The site targeted on this (2Fe-2S)-binding protein poses an awkward chemical problem. It is built largely from loops and studded with arginines and lysines, whose long, flexible side chains end in positive charges. A binder has to accommodate both their greasy stems and their water-loving tips.

The starting point is an 89-residue minibinder, and each variant is made from the best design so far, called the template. All structures and binding effects here are computed, not measured.

Target sequence: MPKLTVEGYGEFDVPAGKRLVLAMTDEAGVDQLHACGGVAKCTTCRVEFIDGEPETMTDAEKAVLEARGIEGARLSCQIVCNHDMTVRAISRFEGSGRKDSGPRPADEVQP

Starting binder: GPFDEREFGFDPNDPVSVYIAFDEALLKGLFPIMKRLARRHGLSNRQLQNFLDRAEYAFVDEVRDRRTITMREVRDFMIREFYKKFGRQ

The two are predicted to dock like this:
């Protein structure tokens, strides 16, 4: 099982192929935002990689990061846990002023 | 001018369509403006992105009675929200 380390939350064994946004929530217990429901139409699922950043990026992720001018962060909804990763949460529900974190993302990467 | 009069359409009852319009306005020219404003106020890129997330959410309420908005209106909204959060310099 890949190990997901989230700074300030600990280390967690996660199922291989699980979406990083879901592993942040389910295994690590982070109140991770995903306002659009994990379909790469917002940036609230962004995380910072400390180690294990994938070399690949979906076209949808690339487009959103460029539109928002985001540097040094990735969209956790577009990444699956296939190897050990160390990340820092960026956008959390606590302190956001939002009513909820958004629709729960599907088990499969979308779009 | 043509930049300020550019229109973006959305369904006010579908927040995702509103988020798409917001991000399109940033892509089509508002992001450099917001980046310069953030730099003048000493904000990190992380602080700017957190602000943009909050503005995106607030934008749903701003346009709840509308189906289109101009670039000028999005810019004025974003600047107003920015000063509400960080104050004028």
């Amino acid at each position: 099982m890949p190990k997901l380390t989230v700074e300030g939350y600990g280390e967690f064994d996660v199922p291989a192929g699980k979406r990083l946004v879901l592993a942040m929530t389910d295994e690590a217990g982070v109140d991770q935002l995903h306002a659009c429901g994990g379909v790469a139409k917002c940036t609230t699922c962004r995380v910072e990689f400390i180690d294990g950043e994938p070399e690949t990026m979906t076209d949808a992720e690339k487009a959103v990061l460029e539109a928002r001018g985001i540097e040094g962060a990735r969209l956790s909804c577009q990444i699956v846990c296939n190897h050990d990763m160390t990340v820092r949460a960026i956008s959390r529900f606590e302190g956001s002023g939002r009513k909820d974190s958004g629709p729960r993302p599907a088990d499969e990467v979308q779009p | 001018g043509p930049f300020d009069e550019r229109e973006f359409g959305f369904d006010p009852n579908d927040p995702v369509s509103v988020y798409i319009a917001f991000d399109e306005a940033l892509l089509k020219g508002l992001f450099p403006i917001m980046k310069r404003l953030a730099r003048r106020h000493g904000l990190s890129n992380r602080q700017l992105q957190n602000f943009l997330d909050r503005a995106e959410y607030a934008f749903v309420d701003e346009v709840r009675d509308r189906r289109t908005i101009t670039m000028r209106e999005v810019r004025d909204f974003m600047i107003r929200e920015f000063y509400k959060k960080f104050g004028r310099q």

## Positions 15 and 31

The first variant puts lysine in place of Pro15 and leucine in place of Phe31. In the binder's helix 1, Pro15 has no steady partner on the target, while Phe31 in helix 2 rests against target Arg68 and Gly69. When this pair is modeled, it appears to impair binding, so the starting design remains the template.

The variant cannot be placed reliably on the target, which leaves its contacts unknown and neither edit singled out as the cause.

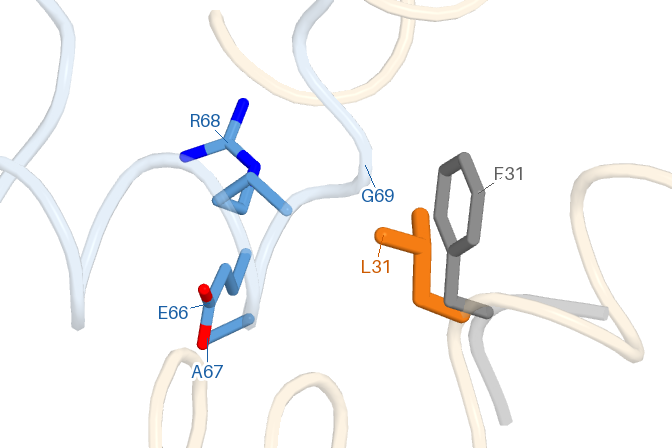
Leucine (orange) in place of Phe31 (gray), overlaid on the template's binding position, with target Ala67, Arg68 and Gly69 in blue. Throughout, dashed lines are the polar contacts of just the one model drawn; some don't hold up in repeat predictions, and the text doesn't count them.

## Positions 46 and 53

Helix 3 receives lysine in place of Arg46 and methionine in place of Asp53. Binder Arg46 forms a salt bridge with target Glu48. Binder Asp53 bridges to the target's own Arg46 and Arg68, and hydrogen-bonds to target Ser91 and, through its backbone, Arg98. Adding these edits should make binding far weaker, and both are dropped.

No dependable complex emerges. Methionine cannot replace aspartate's salt bridges, a plausible cause, though the lysine may also contribute.

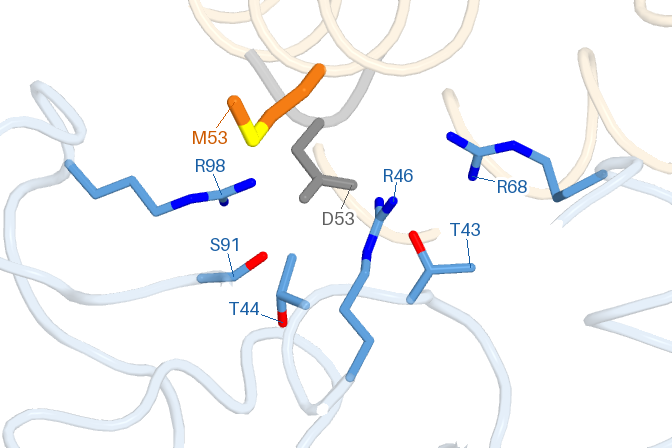
Methionine in place of Asp53, with target Arg46, Arg68, Ser91 and Arg98.

## Positions 49 and 50

Next come isoleucine in place of Gln49 and serine in place of Asn50, both in helix 3. Gln49 hydrogen-bonds to the backbone and side chain of target Arg68 and leans on target Ile70, while Asn50 only grazes target Arg46. Once these edits are made, the predicted interaction is badly undermined, and the template stands.

The new contacts are uncertain. Isoleucine's side chain cannot form hydrogen bonds, which may explain part of the loss.

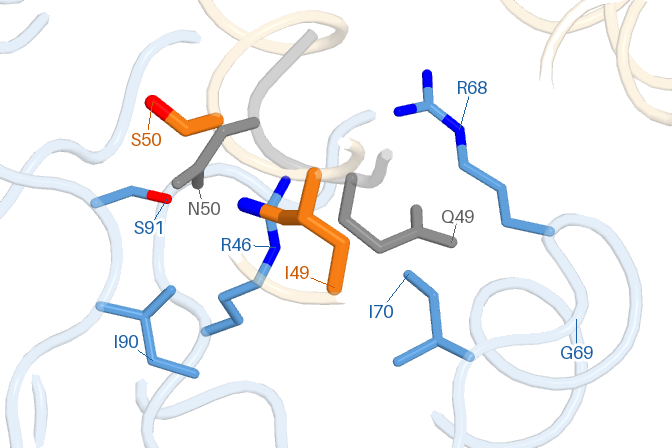
Isoleucine in place of Gln49 and serine in place of Asn50, with target Arg46, Arg68 and Ile70.

## Positions 45 and 57

This variant has glutamine in place of Asn45 and phenylalanine in place of Tyr57, again in helix 3. Asn45 brushes target Gly69, Ile70 and Glu71, and Tyr57 lies against target Arg98. Following these edits, the binder is expected to bind much less tightly, so neither is kept.

Without a trustworthy structure, the effects of the longer amide and the missing hydroxyl cannot be separated here.

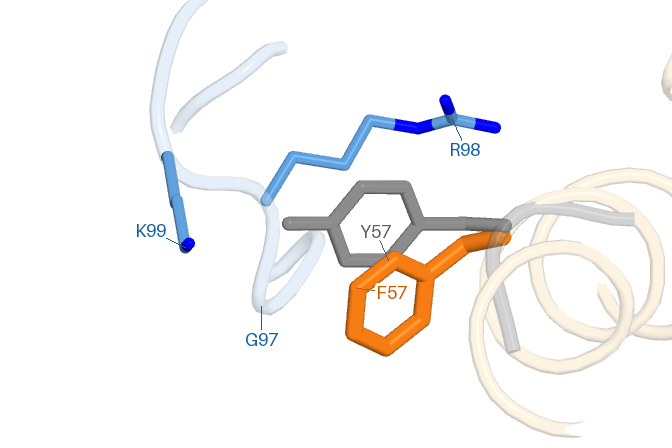
Phenylalanine in place of Tyr57, overlaid on the template's binding position, with target Gly97, Arg98 and Lys99.

## Position 9

Here the binder gets proline in place of Gly9, a strand residue with no lasting target contact. The modeled edit appears to leave binding essentially unaffected, and the template keeps glycine.

Proline finds no steady partner either. It restricts the backbone far more than glycine, but that seems to matter little away from the interface.

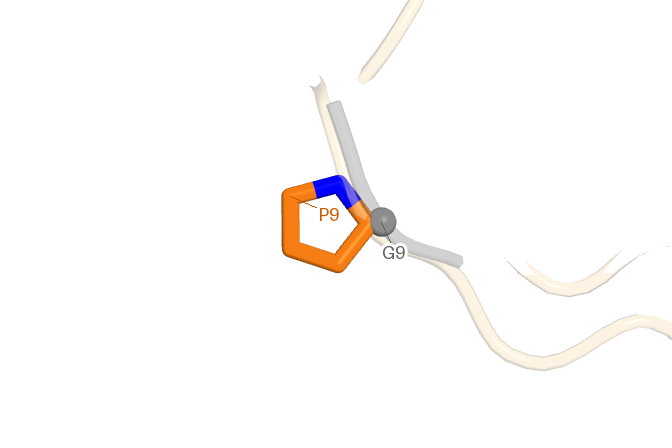
Proline in place of Gly9, with the old binder overlaid on the new binding position and no target residue close enough to draw.

## Position 57

Phenylalanine in place of Tyr57 now comes alone, removing just the hydroxyl from the ring that meets target Arg98. Adding this edit should make binding weaker, so tyrosine stays.

The variant's placement is unresolved, but the hydroxyl seems useful in a way the template's contacts do not explain. The larger loss with the earlier pair suggests that glutamine at binder position 45 carries its own cost.

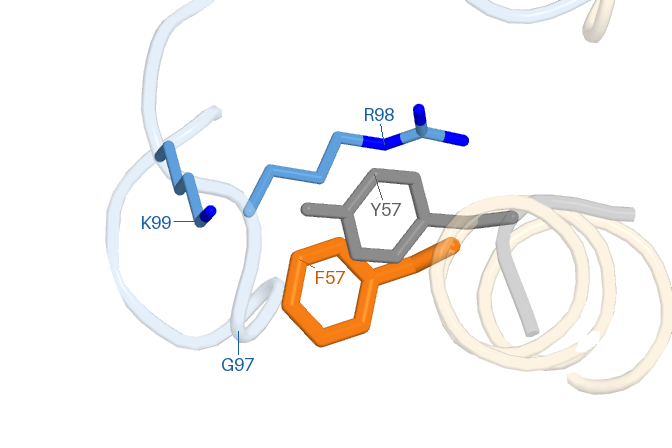
Phenylalanine in place of Tyr57, with target Gly97, Arg98 and Lys99.

## Positions 20 and 45

Aspartate in place of Ile20 is paired with glutamine in place of Asn45. Ile20, in helix 1, sits against target Lys41, and Asn45 skims the target loop around Ile70. Once both edits are made, the computed interaction is severely undermined, and they are discarded.

No clear binding arrangement is found. An acid near lysine looks attractive, but isoleucine may supply nonpolar contact that aspartate cannot. The glutamine is also a suspect.

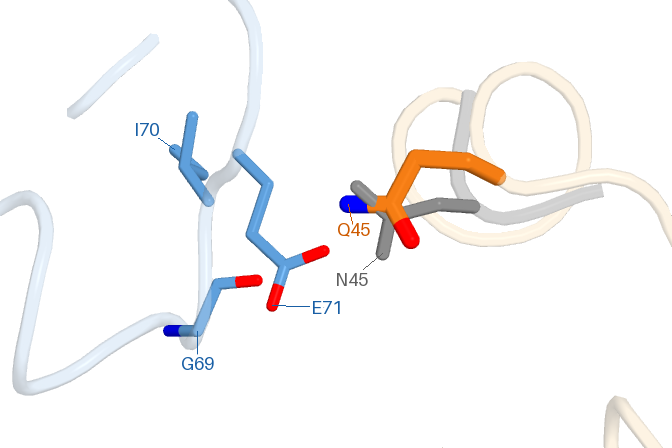
Glutamine in place of Asn45, overlaid on the template's binding position, with target Gly69, Ile70 and Glu71.

## Positions 19 and 49

The edits are phenylalanine in place of Tyr19 and asparagine in place of Gln49. Tyr19, in helix 1, touches target Ala35, while Gln49 engages target Arg68 and Ile70. Following these edits, the binder is predicted to hold the target far less tightly, and the template is unchanged.

The contacts cannot be read with confidence. A shorter amide may fall short of its partners, or the lost hydroxyl may matter.

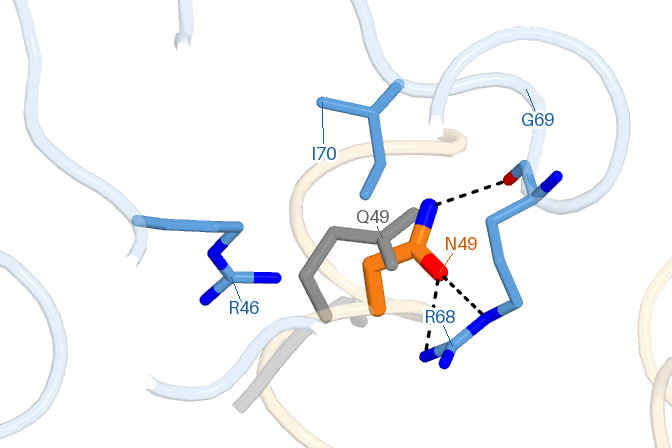
Asparagine in place of Gln49, with target Arg46, Arg68 and Ile70.

## Positions 49 and 57

This variant carries glutamate in place of Gln49, the partner of target Arg68 and Ile70, and methionine in place of Tyr57, the partner of target Arg98. In the model, the combination appears to impair binding greatly and is set aside.

There is no reliable complex to inspect. Since even phenylalanine is costly at binder position 57, losing tyrosine is a reasonable explanation, though glutamate's share is unknown.

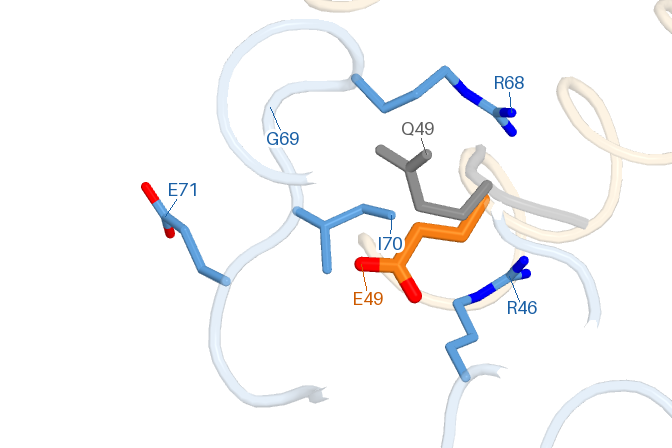
Glutamate in place of Gln49, overlaid on the template's binding position, with target Arg46, Arg68 and Ile70.

## Position 31

Alanine in place of Phe31 removes the ring that covers target Arg68 and Gly69. Adding this edit should make little difference to binding, and the template retains phenylalanine.

Alanine just reaches target Ala67, while binder Gln49 now nestles against target Arg68. The ring seems dispensable, perhaps because that new contact compensates.

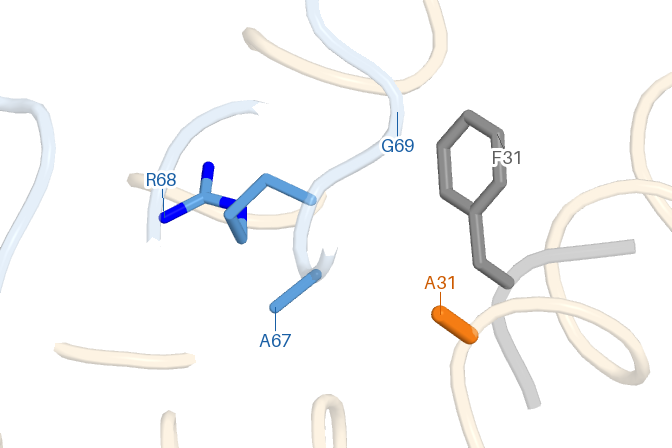
Alanine in place of Phe31, with target Ala67, Arg68 and Gly69.

## Positions 49 and 54

Helix 3 takes glutamate in place of Gln49 and aspartate in place of Arg54. Gln49 contacts target Arg68 and Ile70, while Arg54 hydrogen-bonds to the backbone of target Gly95 and Ser96 and rests on the latter. Once these edits are made, the predicted interaction is strengthened, and this variant becomes the template.

Glu49 forms a salt bridge with target Arg46 and still meets Ile70, whereas Asp54 only brushes target Arg98. Binder Tyr19 gains contact with target Cys36 and Lys41, and binder Phe22 with target Arg68. A more negative helix probably suits this arginine-rich surface, although neither edit can be credited alone.

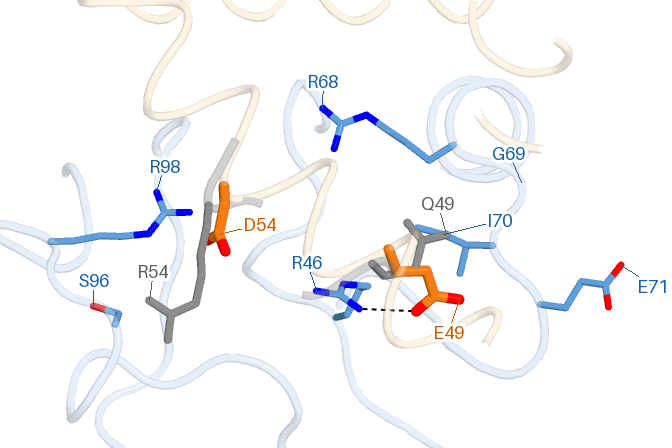
Glutamate in place of Gln49 and aspartate in place of Arg54, with target Arg46, Arg68, Ile70, Ser96 and Arg98.

## Positions 23 and 27

Helix 1 now gets tryptophan in place of Asp23, which salt-bridges to target Arg68, and valine in place of Leu27, which touches target Ala67. Following these edits, the binder is expected to bind far less tightly, and neither is carried forward.

Tryptophan lies against the arginine without pairing its charge, and valine scarcely reaches the alanine. The contacts just gained by binder Tyr19 and Phe22 disappear, suggesting that the bulky ring, the shorter valine or both unsettle the helix's fit.

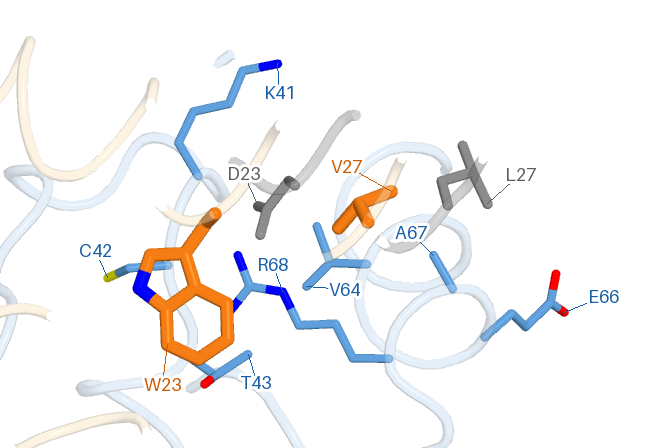
Tryptophan in place of Asp23 and valine in place of Leu27, with target Lys41, Ala67 and Arg68.

## Position 20

Serine in place of Ile20 changes the side chain beside target Lys41. Modeled alone, this edit appears to impair binding severely, so isoleucine stays.

The variant has no convincing position on the target. Both serine and the earlier aspartate are smaller and polar, consistent with a need for nonpolar bulk against the lysine's stem.

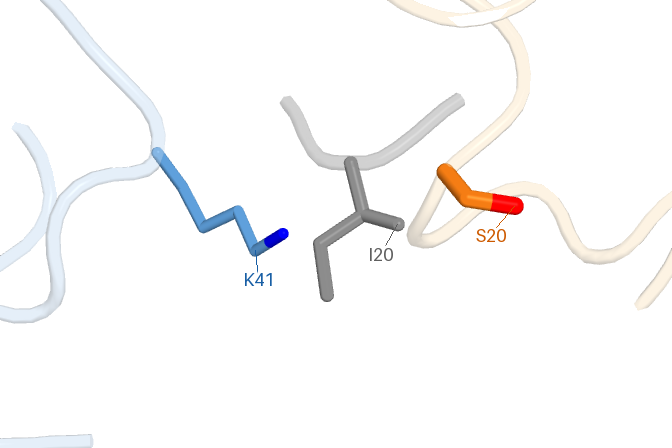
Serine in place of Ile20, with target Lys41.

## Position 23

Asparagine in place of Asp23 swaps the acid that pairs with target Arg68 for a neutral amide of similar size. Adding this edit should make binding far tighter, and it joins the template.

Asn23 hydrogen-bonds to target Arg68 and fits against target Lys41 and Cys42. Binder Glu49 gains a salt bridge to that arginine, binder Asp53 a hydrogen bond to target Ser91, and binder Val16 a contact with target Pro103. The recently gained contacts of binder Tyr19 and Phe22 are lost here too, so they seem inessential. An amide can both donate and accept hydrogen bonds, which may suit this spot between a loop and an arginine better than a charge does.

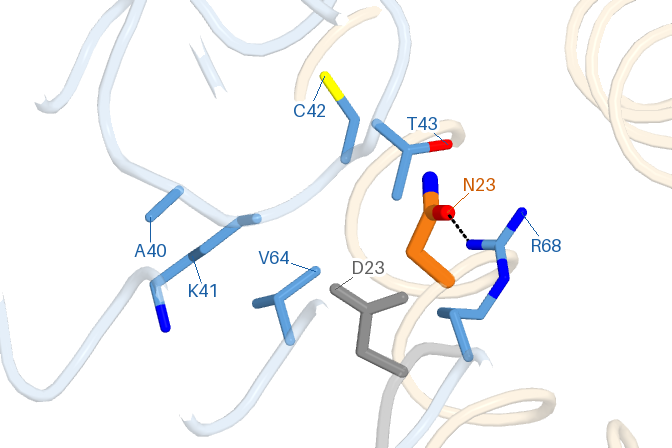
Asparagine in place of Asp23, with target Lys41, Cys42 and Arg68.

## Position 27

Alanine in place of Leu27 trims a side chain that, in this template, only grazes target Ala67. Once the edit is made, the computed interaction is roughly preserved, and leucine remains.

Alanine makes the same glancing contact, so the extra carbons probably add little.

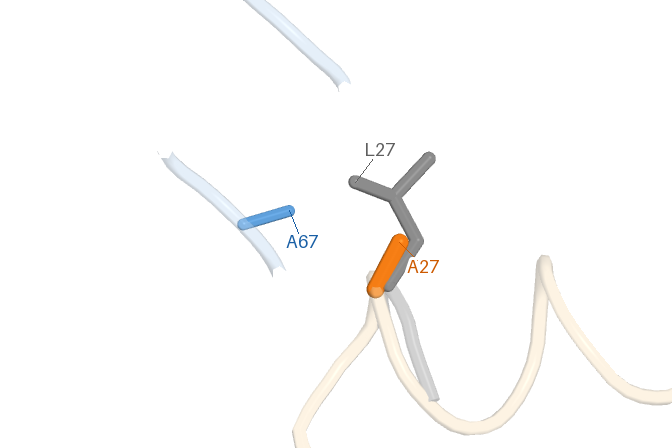
Alanine in place of Leu27, with target Ala67.

## Positions 56 and 74

This variant has aspartate in place of Glu56 and leucine in place of Val74. Glu56, in helix 3, salt-bridges to target Arg98, while Val74, in helix 4, has no regular target contact. Following these edits, the binder is predicted to bind more tightly, and both enter the template.

The binder shifts, and Asp56 pairs with target Arg68. Binder Val16 trades target Pro103 for Val39 and Lys41, binder Tyr19 regains target Cys36, and binder Asn23 loses its snug fit against target Lys41 and Cys42. The shorter acid may favor this seating, but Leu74, still off the interface, could act through the binder's fold.

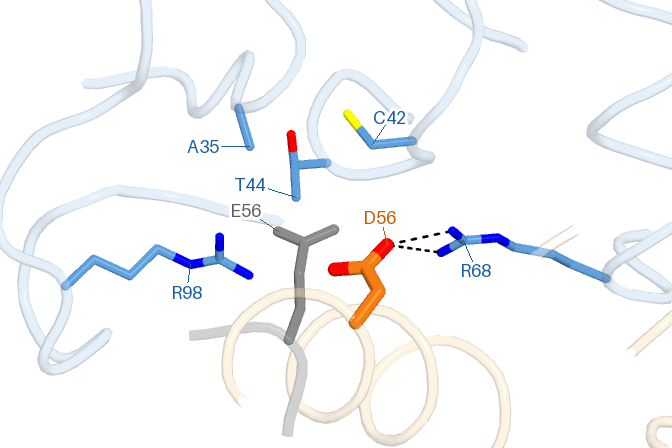
Aspartate in place of Glu56, with target Thr44, Arg68 and Arg98.

## Positions 31 and 57

Leucine in place of Phe31 comes with methionine in place of Tyr57. Phe31 covers target Arg68 and Gly69, while Tyr57 lies along target Arg98 and now hydrogen-bonds to the backbone of target Lys99. The modeled pair appears to impair binding greatly and is not adopted.

Both new side chains still touch their arginines, but the Gly69 contact and Lys99 bond vanish, and binder Arg46 no longer presses against target Glu48. Since position 31 tolerated alanine earlier, losing tyrosine is the likelier cause, though it is not isolated here.

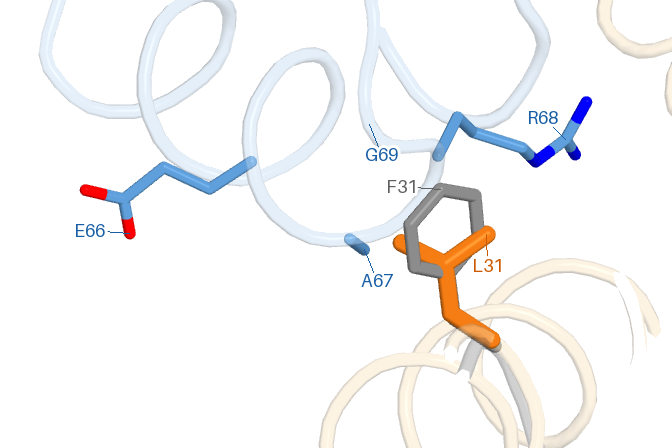
Leucine in place of Phe31, with target Ala67, Arg68 and Gly69.

## What this target wants

The best design has asparagine in place of Asp23, glutamate in place of Gln49, aspartate in place of Arg54, aspartate in place of Glu56 and leucine in place of Val74. Its predicted binding is far better than the starting design's, with a confidently modeled interface.

Final binder: GPFDEREFGFDPNDPVSVYIAFNEALLKGLFPIMKRLARRHGLSNRQLENFLDDADYAFVDEVRDRRTITMRELRDFMIREFYKKFGRQ

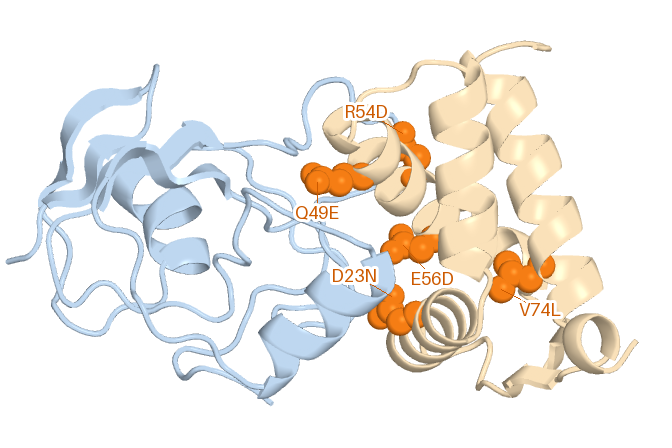
The final complex, with the target pale blue, the binder pale orange and side chains that differ from the start as orange spheres.

The predictions favor an acidic helix 3 facing the target's arginines. Binder Glu49 pairs with target Arg46, binder Asp56 with target Arg68, and binder Asp53 with both. Flanking them, binder Arg46 meets target Glu48, and binder Tyr57 offers its ring to target Arg98 and a hydrogen bond to the backbone of target Lys99.

On helix 1, they favor nonpolar bulk at position 20, joining Val16 and Tyr19 around target Lys41, and a neutral amide at 23, which bonds to that lysine's backbone and to target Arg68. A positive site therefore does not call for acid everywhere. Binder positions 27 and 31 each tolerate alanine.

The predictions argue against a small polar residue at binder position 20 and against replacing Tyr57. More tentatively, because those edits come in pairs, they disfavor a bulky ring at 23, glutamine at 45, asparagine at 49 and nonpolar side chains at 49 or 53.